User: The target is glutaredoxin, with this sequence: MSDTTPTVTIYSTNWCAFCNTEKQWMDKLGVKYISKNVEEDAGAQKELMEKLGGNFQGVPVTDIGGEIILGFDRMKLQNALKKNDLIPQAV

The starting minibinder is: SMIVNLGRLIRKVIAERGLTNILVKVDEKKRIITVYRIKDGKLEQLMANPARGVKSEEDKELVAKNVVDLAQKKIAELDNQ

Here is the predicted structure of the unmutated complex.
């Protein structure tokens, strides 16, 4: 039915350095995420607008277990990943 | 401001790499950083990035490096066309 595992979705565009920086950071942590391109995928764009209530101010926008984080805000992203137990290894 | 500081960091990386064909423009009101290639006396836009959320100096430095990396990568792709 529905996937009960918390997910990470990064809404991005082509040639977005902030998006790339966030993805690189998540890759380094071993966090699995879904990247959706809102320039090329009208479904992704609609999905994002619904989550934002129409108030879009740029990418990246990251959905972690239902919590929406605007921009590459590493502290907020890390806290949301921890709350959802999405960081693979204790170091 | 954060976006002006980030623009300075990006220009610093460009200078450190000896790149003379890349220009960065900052729009403080719209909070957008736009990166151009200079080719044949003309500006060609490579990317426009809304800039927000980045709070630490370390993260700004990382973003600045990635902006220049991405600009150089796009220039290489355009030159291969």
């Amino acid at each position: 039915m529905s996937d009960t595992t918390p997910t990470v979705t990064i809404y991005s565009t082509n040639w977005c350095a902030f998006c790339n920086t966030e993805k690189q950071w998540m890759d380094k942590l071993g966090v699995k995420y879904i990247s959706k391109n809102v320039e090329e995928d009208a479904g992704a764009q609609k999905e994002l607008m619904e989550k934002l209530g129409g108030n879009f101010q740029g990418v990246p926008v990251t959905d972690i277990g239902g919590e929406i984080i605007l921009g590459f805000d590493r502290m907020k992203l890390q806290n949301a990943l921890k709350k959802n137990d999405l960081i693979p290894q204790a170091v | 401001s954060m976006i002006v500081n980030l623009g300075r960091l990006i220009r610093k990386v460009i200078a450190e790499r000896g790149l003379t064909n890349i220009l960065v423009k900052v729009d403080e009101k719209k909070r957008i950083i736009t990166v151009y290639r200079i080719k044949d006396g003309k500006l060609e836009q490579l990317m426009a990035n809304p800039a927000r959320g980045v709070k630490s100096e370390e993260d700004k430095e990382l973003v600045a490096k990635n902006v220049v990396d991405l600009a150089q990568k796009k220039i290489a792709e355009l030159d291969n066309q």

Expert: All structures and binding effects here are model predictions, so experiments might show something different.

User: Gain, loss or no change from E77K in the binder?

Expert: A predicted gain. Position 77, in the binder's second helix, rests against the target's Trp15 as either glutamate or lysine. The contacts alone don't explain the gain, though a positive side chain may suit the electron-rich indole ring better. This mutant becomes the working design.

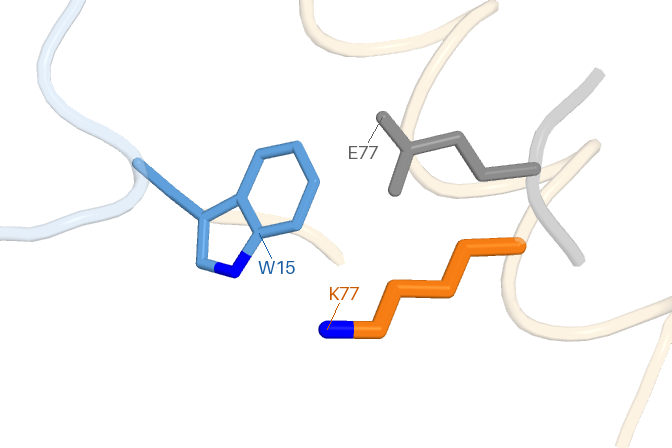
E77K beside target Trp15, with the old side chain in gray, the new one in orange and the target in blue. These views use one predicted model apiece and draw its polar contacts as dashes; the text follows the consensus of the predictions, so the two can differ.

User: Which direction does binding move with L6F/K74N?

Expert: Sharply downward, in the prediction. The binder's Leu6, in the first helix, lies against target Phe18, and its Lys74, in the second, against target Trp15. The mutant has no reliably placed complex. Phenylalanine may be too bulky or asparagine too short, but their effects can't be separated. Neither is kept.

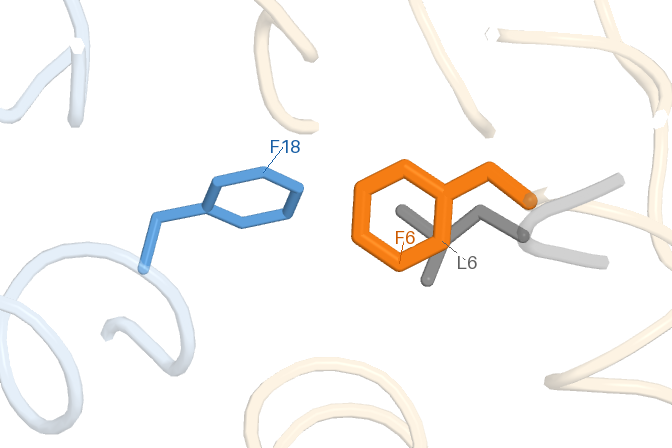
L6F with the target's Phe18.

User: Say what N49W/L70F does to the interaction with the target.

Expert: It is predicted to loosen it greatly. Binder Asn49, in the third strand, touches target Phe18, while binder Leu70, in the second helix, covers target Trp15, Cys16 and Ala17. Larger aromatic side chains could overcrowd this patch, although the mutant's placement is too uncertain to show that. The working design stays.

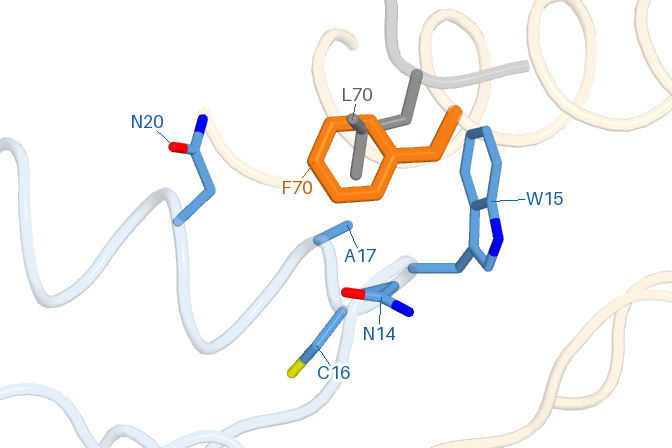
L70F among target Asn14, Trp15, Cys16, Ala17 and Asn20.

User: Does binding get worse or better with G53A/L62E?

Expert: Much worse, the prediction says. The binder's loop residue Gly53 and helical Leu62 only graze the target. Ala53 now presses on target Asp73, Glu62 on target Thr21, and binder Asn66 on target Ala17. However, binder Arg52 and Val54 lose their backbone hydrogen bonds to target Phe72, and binder Lys55 loses its salt bridge to Asp73. The loop may need glycine's flexibility, though Glu62 could contribute too. Both substitutions are dropped.

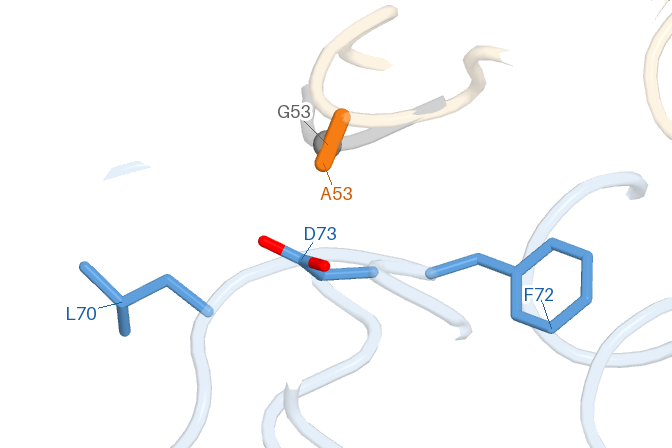
G53A near target Leu70, Phe72 and Asp73.

User: Is M47L/R52M a gain, a loss or no change?

Expert: A computed gain. In the binder's third strand, Leu47 settles against target Trp15, which Met47 hardly reaches. In the loop, Met52 gives up arginine's hydrogen bond to target Gln57 but lies along Gln57, Gly58 and Gly71, keeping the backbone bond to target Phe72. Binder Asn49 also gains a hydrogen bond to Trp15's backbone. Flexible, nonpolar methionine plausibly fits the surface these glycines leave open, but either substitution could be responsible. Both join the working design.

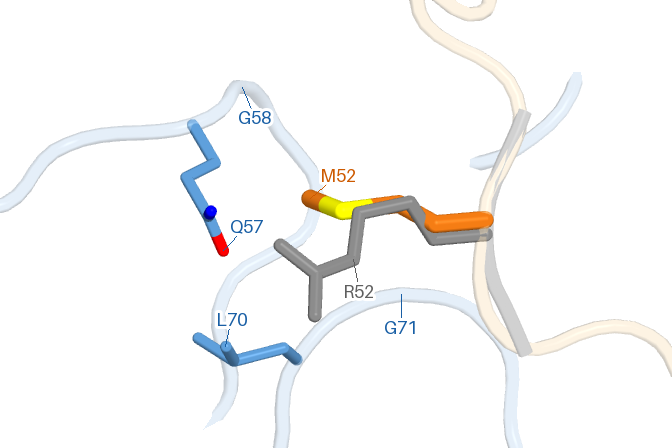
R52M with target Gln57, Gly58, Leu70 and Gly71.

User: Which way does binding move with V54I?

Expert: Downward, as modelled. Like valine, isoleucine in this binder loop touches target Phe18 and Phe72 and makes the backbone hydrogen bond to Phe72. The unchanged contacts offer no explanation, though the extra carbon may fit poorly against the two rings. Val54 stays.

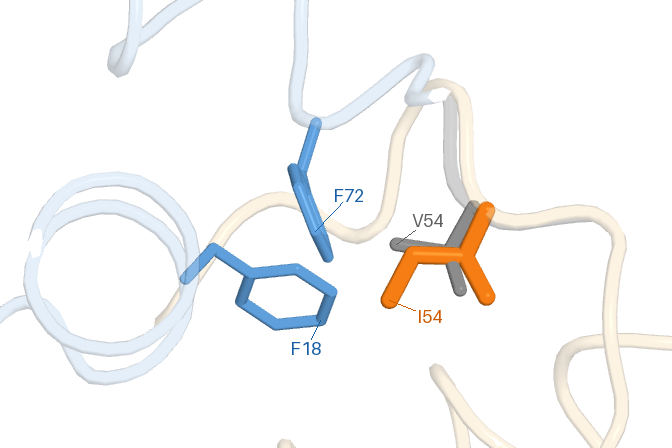
V54I beside target Phe18 and Phe72.

User: What does K73W do to the interaction?

Expert: It is expected to loosen it severely. Lys73, in the binder's second helix, only brushes target Trp15, and with tryptophan there is no dependable bound arrangement. The cause is unclear, but an aromatic ring near another does not guarantee useful stacking. Lys73 is retained.

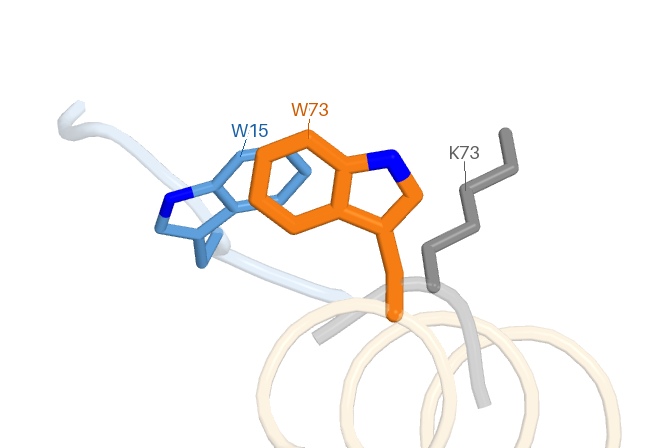
K73W with the target's Trp15.

User: Can you tell me whether binding gets worse or better with V54L/K74M?

Expert: Far worse, by prediction. Binder Val54 normally meets target Phe18 and Phe72, and binder Lys74 meets target Trp15; the new contacts can't be established. Given the isoleucine result, position 54 may have little spare room, but removing the charge at 74 could also matter. The pair is set aside.

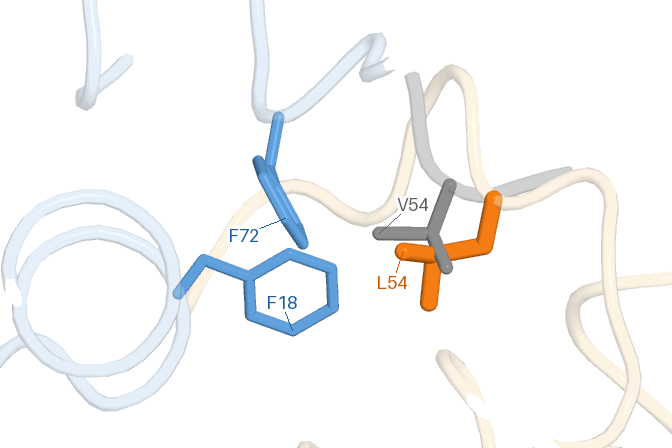
V54L next to target Phe18 and Phe72.

User: Gain, loss or no change from D59E?

Expert: A large predicted loss. Asp59, in the binder's second helix, sits against target Phe72 and Arg74 and forms a salt bridge with that arginine. Glutamate keeps the charge, yet no convincing complex emerges. Since this substitution comes alone, it suggests that the acid's reach matters, down to one methylene. Asp59 stays.

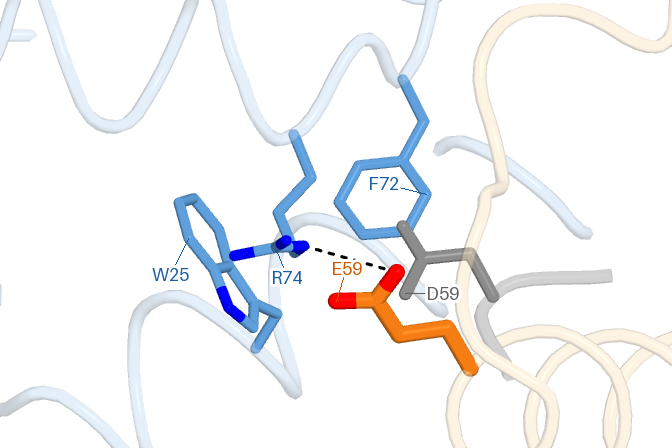
D59E with target Trp25, Phe72 and Arg74.

User: In which direction does V4E/N49S take binding?

Expert: Steeply downward, as computed. Binder Asn49 hydrogen-bonds to the backbone of target Trp15 and Ala17 and touches Cys16 and Phe18, whereas the shorter serine scarcely reaches Ala17 and Phe18. Binder Leu47 also leaves Trp15, and binder Lys55 loses its bridge to target Asp73. Position 4, in the first helix, has no consistent target contact either way, though glutamate could disturb the binder's fold. Neither substitution is kept.

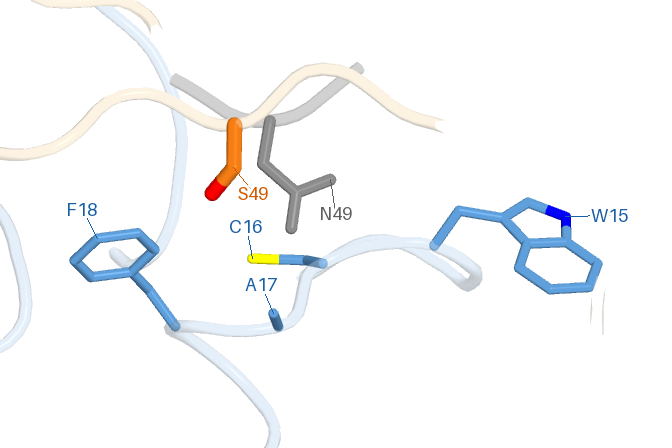
N49S beside target Trp15, Cys16, Ala17 and Phe18.

User: Say what V63A/K74R does to the interaction.

Expert: It loosens it markedly in the prediction. In the binder's second helix, Val63 fits against target Phe18 and Thr21, and Lys74 against target Trp15. The mutant can't be positioned with confidence. Alanine might leave a hollow beside Phe18, but this pair doesn't isolate that effect. The working design is unchanged.

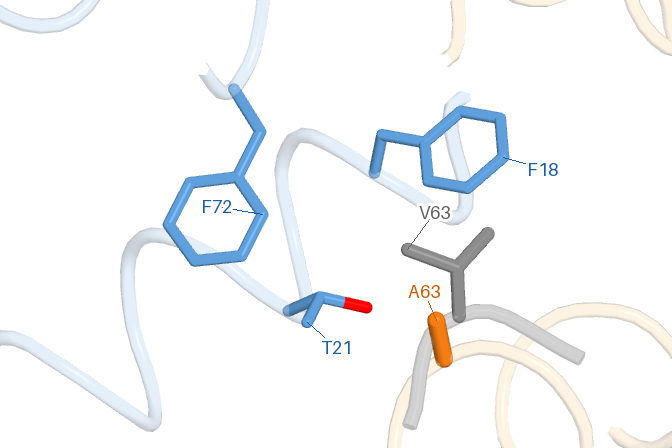
V63A with target Phe18, Thr21 and Phe72.

User: Is binding worse or better with V67I/K74L?

Expert: Much worse, according to the prediction. Binder Val67, also in the second helix, contacts target Ala17, where a larger side chain might hold the surfaces apart. Leucine at binder position 74 removes a positive charge beside target Trp15. Without a trustworthy complex, both explanations remain guesses, and both substitutions are discarded.

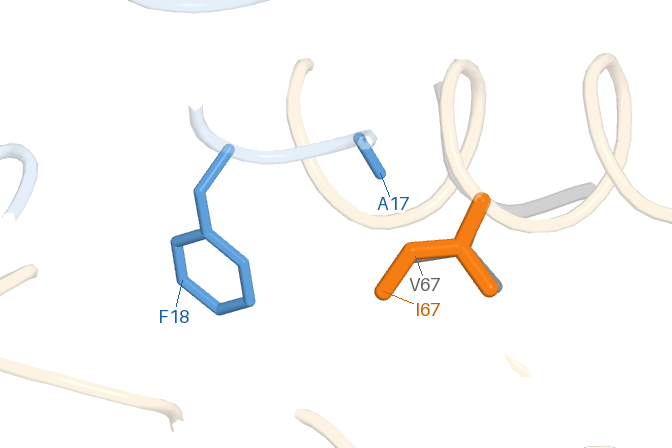
V67I near target Ala17 and Phe18.

User: Does M52F/K74R bring a gain, a loss or no change?

Expert: Essentially no predicted change. Binder Phe52 still touches target Gln57 but lacks methionine's contacts with Gly58 and Gly71 and its backbone bond to Phe72. Binder Arg74 lies against target Trp15, as lysine does. Arginine thus seems tolerable, which points toward V63A in the earlier loss, although opposing effects could cancel here. The working design stays as it is.

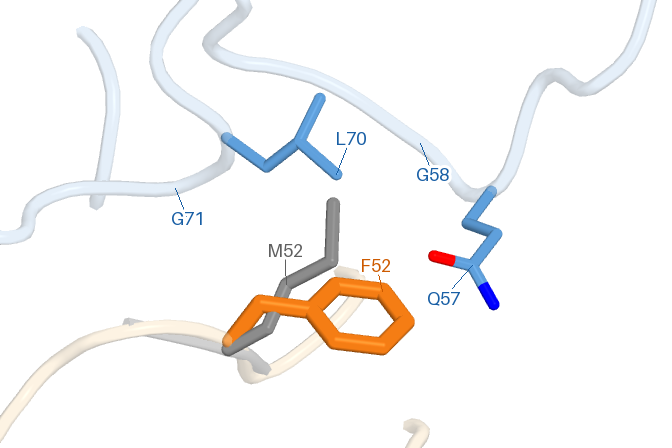
M52F with target Gln57, Gly58, Leu70 and Gly71.

User: Which direction does binding move with A51W/D59Y?

Expert: Far downward, as modelled. In the binder's loop, Trp51 touches target Phe18 as alanine does. Binder Tyr59 keeps contact with target Phe72 and Arg74 and adds Trp25, but the salt bridge is gone. Binder Leu62 gains contact with target Thr21, while binder Asn49 parts from target Cys16. Extra packing may not repay the missing charge pair, or tryptophan may strain the loop. Neither is adopted.

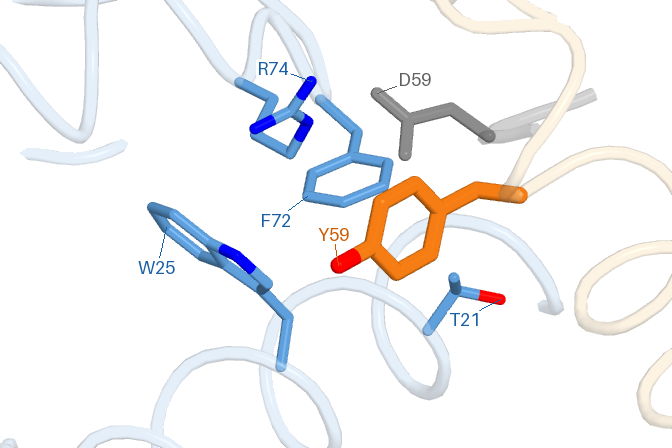
D59Y among target Thr21, Trp25, Phe72 and Arg74.

User: What does G53F/V54I do to the interaction with the target?

Expert: It is predicted to loosen it greatly. Binder Phe53 only skims target Phe72, and binder Ile54 keeps target Phe18 but loses both its packing and its backbone bond with Phe72. The binder's Pro50, Met52 and Lys55 lose their hold on target Gly58, Gln57 and Asp73, respectively. V54I alone costs less, so replacing glycine probably adds to the damage by reshaping the loop. Both are left out.

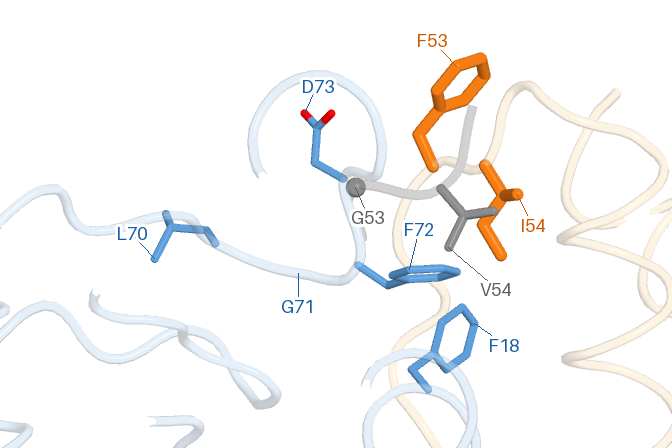
G53F/V54I with target Phe18, Leu70, Gly71, Phe72 and Asp73.

User: Does binding get worse or better with M52E/L70Q?

Expert: Far worse is the prediction. Binder Met52 lines target Gln57, Gly58 and Gly71, and binder Leu70 covers target Trp15, Cys16 and Ala17. The mutant's contacts are too uncertain to describe. Both replacements are more polar, so burying them may cost too much in lost contact with water. Neither carries forward.

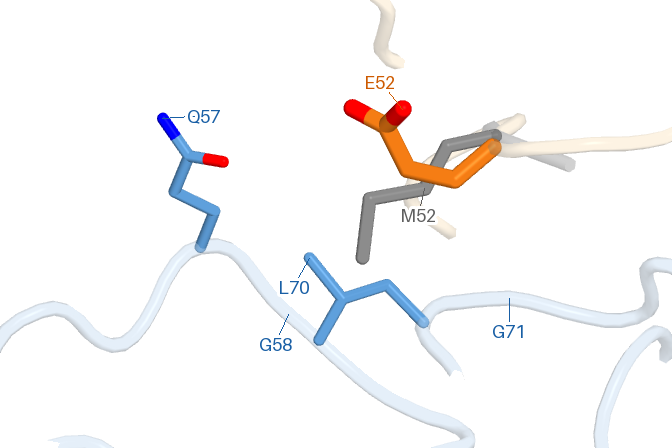
M52E beside target Gln57, Gly58, Leu70 and Gly71.

User: Gain, loss or no change from P50K/K74R?

Expert: A predicted gain. In the binder's third strand, Lys50 trades proline's contact with target Gly58 for a hydrogen bond to the backbone of target Gln57. Binder Arg74 maintains contact with target Trp15, although binder Leu47 loses it. The new bond may help, as may arginine's flat, charged group beside the indole, but neither substitution appears alone. Both enter the working design.

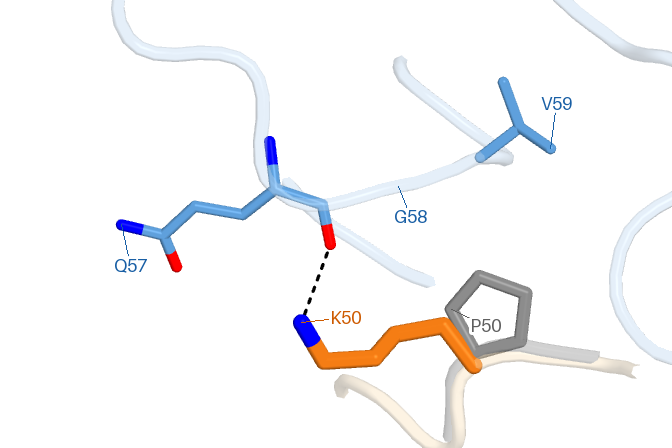
P50K with target Gln57, Gly58 and Val59.

User: Which design comes out best overall?

Expert: The one carrying M47L/P50K/R52M/K74R/E77K, which has a confidently modelled interface and is predicted to bind far better than the start. Its sequence is: SMIVNLGRLIRKVIAERGLTNILVKVDEKKRIITVYRIKDGKLEQLLANKAMGVKSEEDKELVAKNVVDLAQKRIAKLDNQ

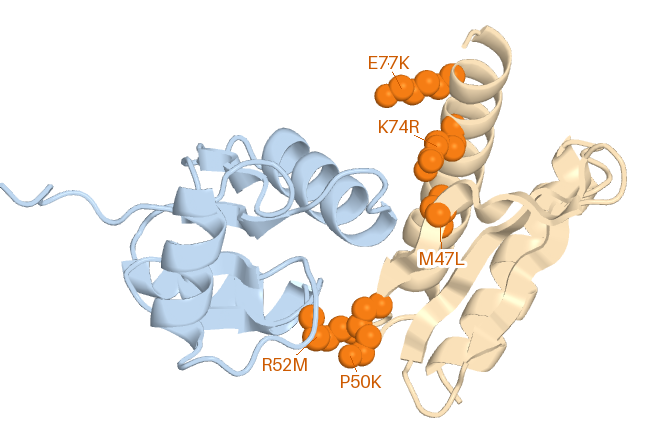
The whole final complex, with the target in pale blue, the binder in pale orange and side chains that differ from the start as orange spheres.

User: What does this target want from a binder?

Expert: The predictions favor compact, nonpolar side chains over the target's stretch from Trp15 to Phe18, supplied by binder Leu6, Ala51, Val54, Val63, Val67 and Leu70. Beside Trp15, they favor long, positive side chains at binder positions 74 and 77.

Polar contacts appear to hold this packing in place. Binder Asn49 and Lys50 hydrogen-bond to the target's backbone, and binder Asn66 to target Thr21 and Gln24. The binder's Met52 and Val54, flanking Gly53, pair backbone to backbone with target Phe72, while its Lys55 and Asp59 form salt bridges with target Asp73 and Arg74.

The clearest things to avoid in the binder are isoleucine at 54, glutamate at 59 and tryptophan at 73, each predicted to weaken binding alone. With less certainty, the paired substitutions argue against replacing Gly53 or Asn49, shrinking Val63, or making the nonpolar patch bulkier or more polar.